Client: The site on this Flavobacterium HMA domain-containing protein mixes greasy side chains with polar amides and exposed backbone. How does a nanobody cover the first without stranding the others away from water?

The target is MRTTIKRQIPVLQMGCASCANKIASKVQVLNGIVSAEVNYASAMLSLEFFPKIITLSEVQKAVQDAGYDLFIEEGANENKTLSSIQEEN

The starting nanobody is QVQLQESGGGLVQPGGSLRLSCAASGTTVEYNPMGWYRQAPGKERELVASIFVNGGTAYAESVEGRFTISRDNVKNTLYLQMNSLKPEDTAMYYCRDNFYYSWGQGTQVTVSS

Consultant: By matching both shape and chemistry along a helix end, a strand and nearby loops. Every structure and binding outcome here is a computer prediction, not a measurement. Numbering runs sequentially along each chain, without an antibody scheme.

Client: Binder P33 in CDR1 rests on target Q28, and F99 in CDR3 on target S25 and Q28. What does P33I/F99N do?

Consultant: It is predicted to impair binding. The mutant has no reliable pose, and neither swap can be blamed individually. The starting design remains the current lead.

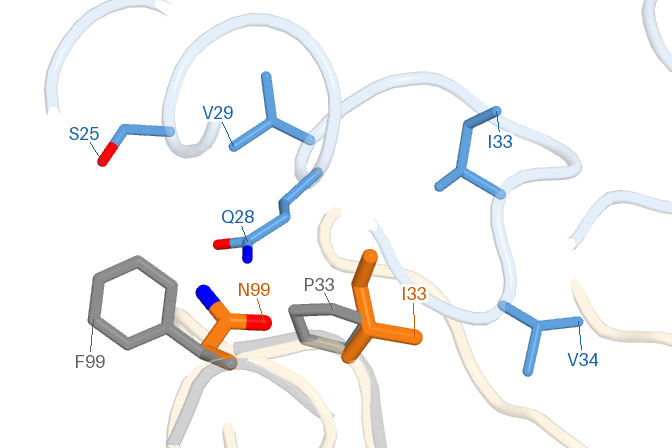
P33I/F99N overlaid on the earlier pose near target S25, Q28 and V34, with old side chains gray, new ones orange and target residues blue. Dashes in these pictures mark polar contacts in a single prediction; the text counts only contacts that most of the models share.

Client: In CDR2, N54 lies against target N31 and A58 against target F50. Which way does N54T/A58G move binding?

Consultant: Sharply upward in the model, making this the current lead. T54 hydrogen-bonds to target N31 while packing against it, and G58 only grazes target F50 and I53. A well-placed hydroxyl or the room left by the lost methyl could be responsible.

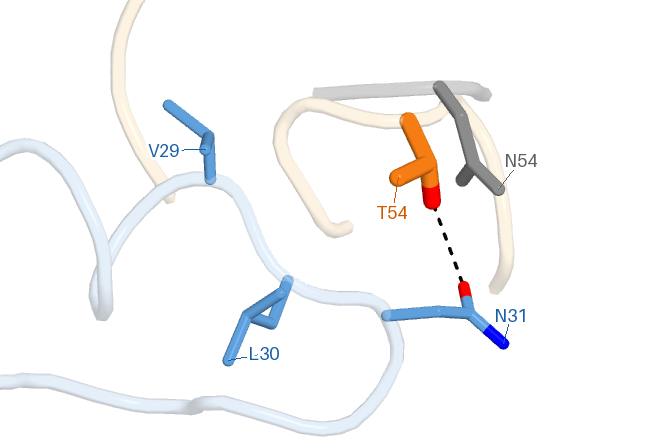
N54T beside target V29, L30 and N31.

Client: Y101 in CDR3 covers target S35 and E37. Is Y101G likely to hurt?

Consultant: No, predicted binding stays about the same, and the lead stands. Glycine makes no lasting contact, so the ring apparently contributes little despite touching the target.

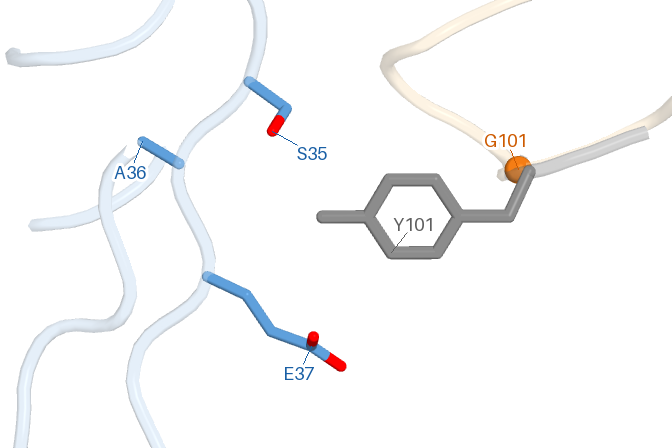
Y101G near target S35, A36 and E37.

Client: G56 in CDR2 just brushes target N31. Does G56Q gain or lose affinity?

Consultant: It loses predicted affinity and is dropped. Yet glutamine packs against target N31 and hydrogen-bonds to it. Perhaps the loop needs glycine's backbone freedom more than another exposed hydrogen bond.

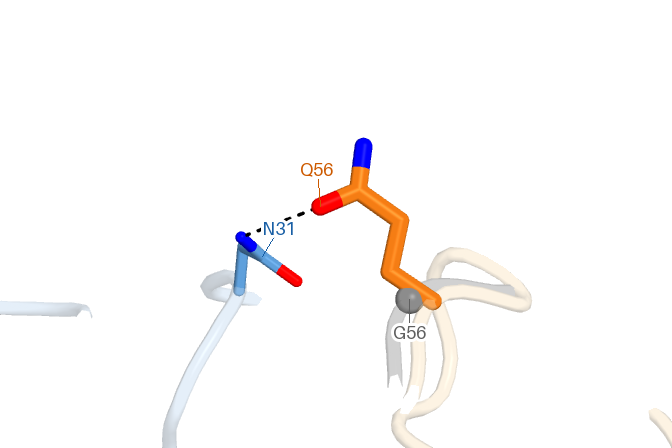
G56Q beside target N31.

Client: Binder G58 skims target F50 and I53, while N98 in CDR3 sits against target V34. What is the effect of G58P/N98L?

Consultant: It severely impairs modelled binding, leaving no dependable pose. Proline may distort CDR2, or leucine may suit the target strand poorly because its side chain cannot hydrogen-bond. Neither is kept.

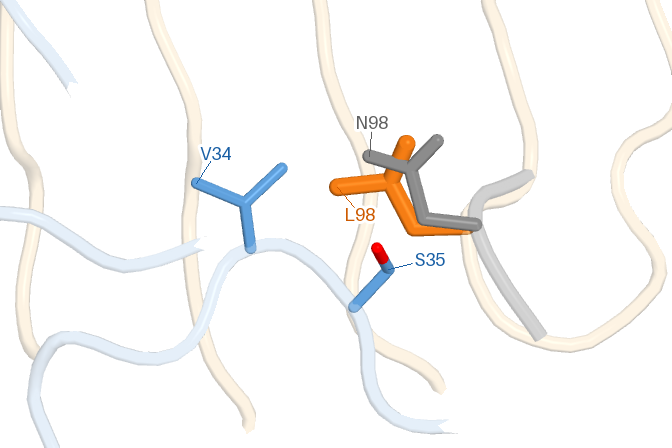
N98L overlaid on the earlier pose near target V34 and S35.

Client: Y59 in CDR2 lightly touches target T3 and F50. In which direction does Y59Q shift binding?

Consultant: Neither, by prediction, so tyrosine stays. Glutamine makes the same faint contacts, suggesting a peripheral position that needs no ring.

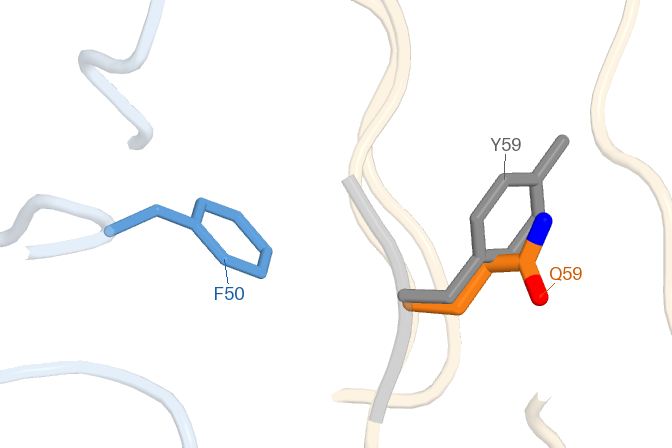
Y59Q near target F50.

Client: F52 in CDR2 nestles among target N31, G32, I33, F50 and I53. Would F52H harm the interaction?

Consultant: Yes, badly, in the prediction, and no convincing pose emerges. Histidine is flat too, but smaller and more polar, probably a poor match for this largely nonpolar patch. F52 stays.

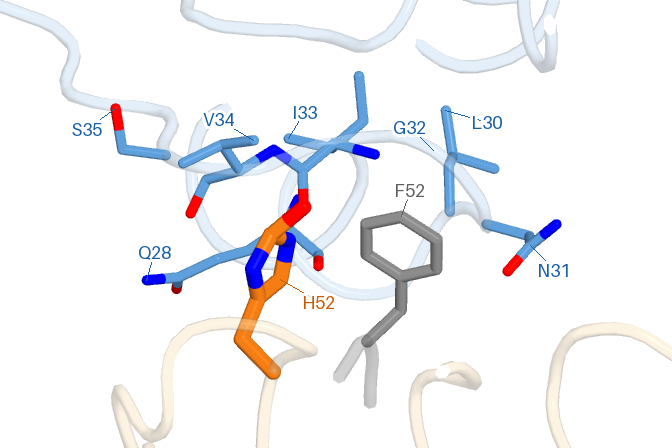
F52H near target N31, G32, I33 and V34.

Client: Take that same F52 along with binder T54, which hydrogen-bonds to target N31. Does F52L/T54W gain affinity or lose it?

Consultant: It loses a great deal of computed affinity and is set aside. Its placement is uncertain. The pair removes both a phenyl ring and a hydroxyl while adding bulk at 54, so the cause is ambiguous.

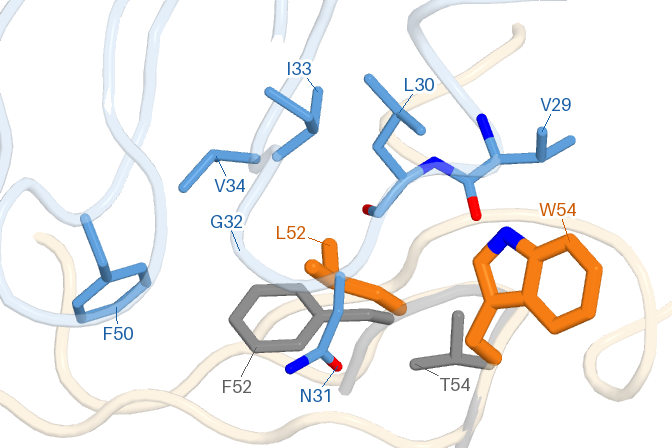
F52L/T54W overlaid on the earlier pose near target N31, G32, I33 and F50.

Client: What does F52L do alone, at that patch between target N31 and F50?

Consultant: It greatly weakens predicted binding, again without a settled pose. Leucine alone suffices for a large loss, so tryptophan's effect remains unknown. Alongside the histidine result, this suggests the patch wants phenylalanine's broad, flat, nonpolar face, which the lead retains.

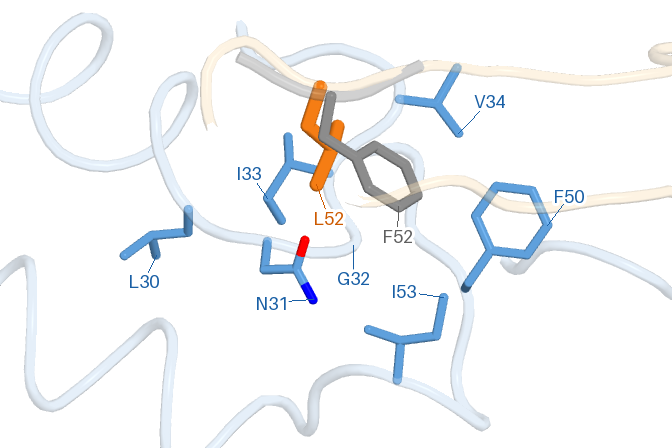
F52L overlaid on the earlier pose near target G32, I33, F50 and I53.

Client: Binder F99 now leans on target Q28, and Y101 on target S35 and E37. Where does F99N/Y101G take binding?

Consultant: Upward in the model, and it becomes the current lead. N99 packs against target Q28 and hydrogen-bonds to it, while G101 has no steady contact. A salt bridge from binder E61 to target K52 disappears. Since Y101G alone is neutral, pairing amide with amide plausibly supplies the gain, though the swaps may cooperate.

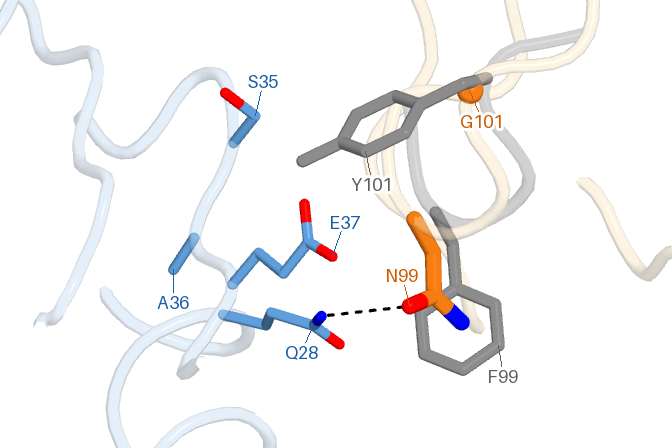
F99N/Y101G near target Q28, S35 and E37.

Client: In this lead, N98 touches target V34 and hydrogen-bonds to its backbone. Is N98H likely to do damage?

Consultant: Yes, heavy damage is predicted, so asparagine stays. Histidine preserves both interactions, but neighbouring N99 stops packing on target Q28. The larger ring may displace CDR3, although the contacts hardly explain so large a drop.

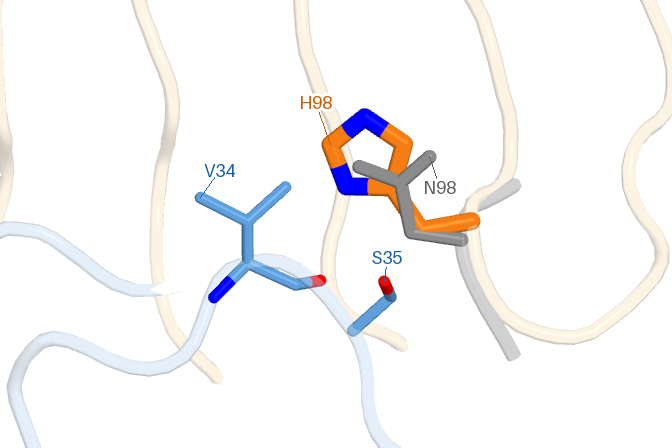
N98H beside target V34 and S35.

Client: S50 in CDR2 abuts target F50, and binder N99 hydrogen-bonds to target Q28. Does affinity rise or fall with S50Y/N99S?

Consultant: Predicted affinity falls steeply, with no trustworthy pose, and the pair is discarded. Tyrosine may crowd the target's ring, or serine may be too short to reach the target's glutamine.

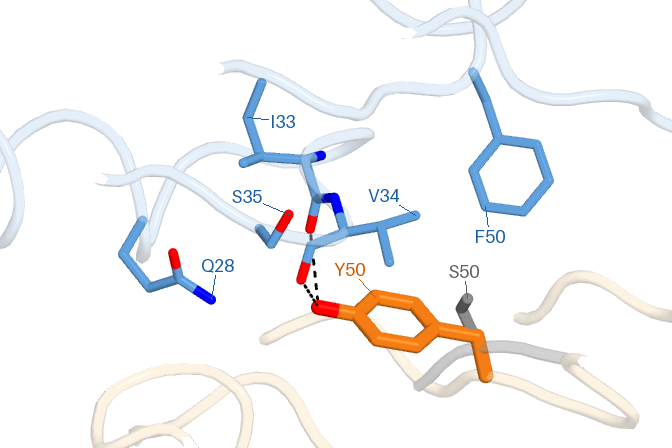
S50Y near target I33, V34 and F50.

Client: T57 in CDR2 barely reaches target I53. How does T57I affect binding?

Consultant: It impairs computed binding, so threonine remains. Isoleucine makes the same marginal contact, which leaves the loss unexplained.

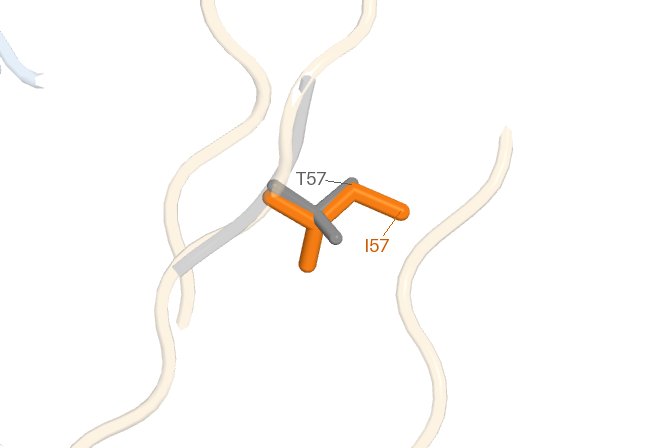
T57I, with no target residue close enough to be drawn.

Client: Binder P33 now only grazes target Q28, I33 and V34. Which direction does P33I give by itself?

Consultant: Predicted binding improves, giving a new current lead. Isoleucine packs against all three, probably filling space that proline leaves open. Framework L47 gains packing on target V34, while binder N98 and N99 lose theirs on target V34 and Q28, respectively. P33I and F99N together hurt the starting design's prediction, so their value seems to depend on the surrounding residues.

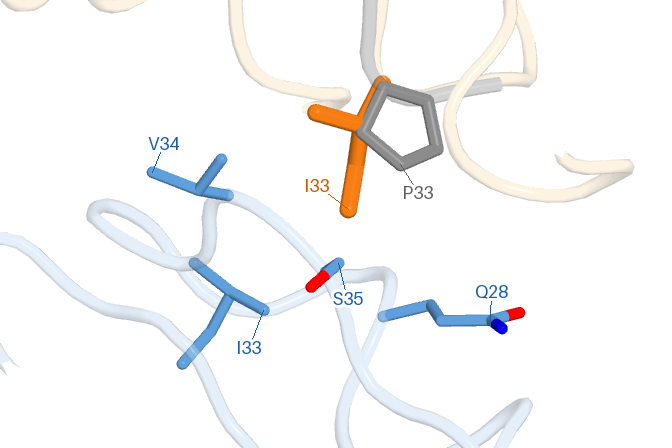
P33I beside target Q28, I33 and V34.

Client: The binder's I33 now fills that spot, and its N99 just touches target Q28. Would I33R/N99K hurt?

Consultant: Yes, greatly, according to the model, and neither is kept. Arginine hydrogen-bonds to the backbone of target Q28 and V34 but packs only on Q28, while lysine finds no stable partner. Lost nonpolar packing or the added positive charges may outweigh the new bonds.

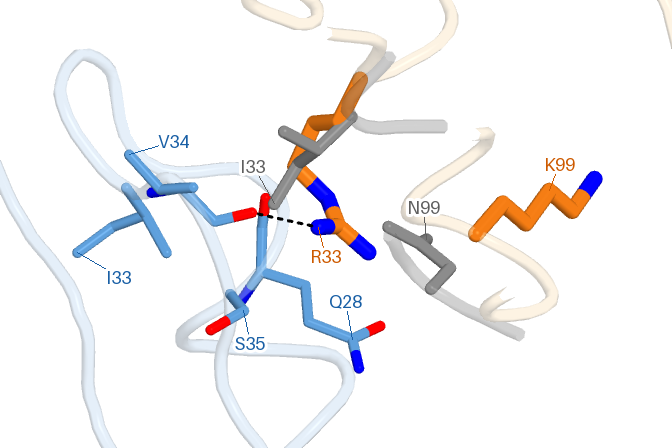
I33R/N99K near target Q28, I33 and V34.

Client: Binder S50 still meets target F50, and G56 brushes target N31. Does S50E/G56R gain or lose affinity?

Consultant: It loses much of its predicted affinity and has no clear pose, so the lead stands. Burying glutamate against a phenyl ring could be costly, as could giving up the loop's glycine.

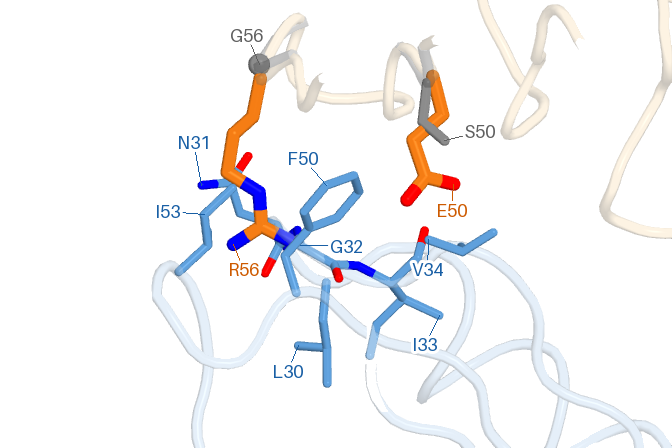
S50E/G56R overlaid on the earlier pose near target N31, V34 and F50.

Client: At those same contacts with target F50 and N31, what does S50T/G56D do?

Consultant: It strongly impairs predicted binding, with no credible pose, and is dropped too. Even threonine's extra methyl might crowd position 50, but aspartate at 56 could equally be the cause.

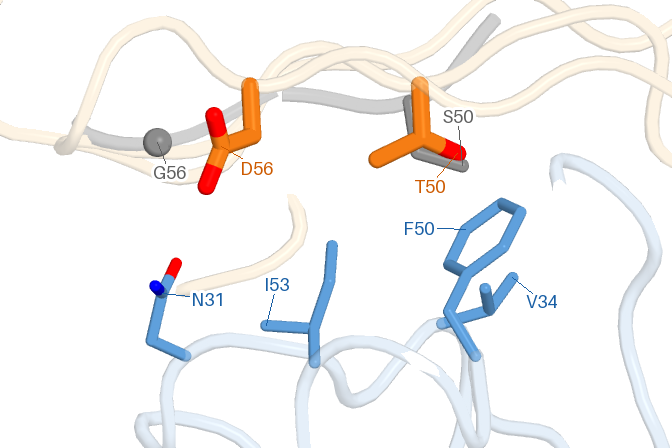
S50T/G56D near target N31, V34, F50 and I53.

Client: Which design comes out best overall?

Consultant: The one carrying P33I/N54T/A58G/F99N/Y101G. It is predicted to bind far better than the start, with a confidently modelled interface that again includes the salt bridge from binder E61 to target K52.

Its sequence is QVQLQESGGGLVQPGGSLRLSCAASGTTVEYNIMGWYRQAPGKERELVASIFVTGGTGYAESVEGRFTISRDNVKNTLYLQMNSLKPEDTAMYYCRDNNYGSWGQGTQVTVSS

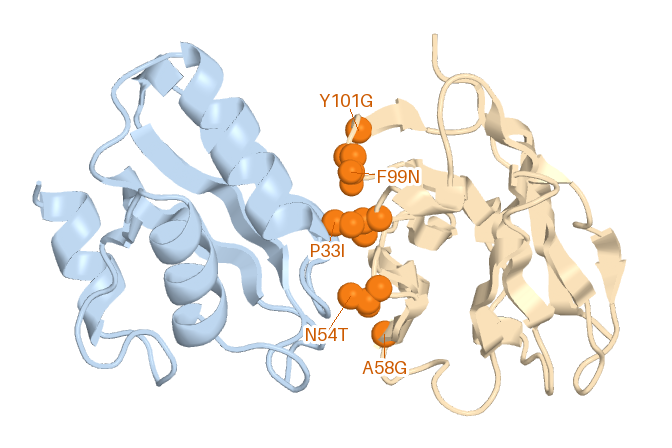
The whole final complex, with the target pale blue, the binder pale orange and side chains that differ from the start as orange spheres.

Client: So what does this target want from a binder?

Consultant: The predictions favor a close-fitting nonpolar centre. Binder F52 supplies a phenyl ring against the target's N31–I33 loop, F50 and I53, and binder I33 adds a branched side chain against target Q28, I33 and V34. Binder L47 covers target V34 and F50, and V53 meets target V29, though neither is varied here.

Around that centre, they favor compact polar residues: binder T54 bonding to target N31, and N98 to the backbone of target V34. Asparagine suits binder 99, although its contact with target Q28 ends up faint. Glycine is preferred at binder 56. Small residues at binder 50 and 58 also look safest, but that evidence comes only from paired swaps. Binder 59 and 101 appear not to need their rings.

The predictions argue against histidine or leucine at binder 52, larger residues at 56 or 98, and isoleucine at 57. Every pair introducing charge also fares poorly. An added hydrogen bond is no guarantee of better modelled binding, and seems useful only where the side chain carrying it fits.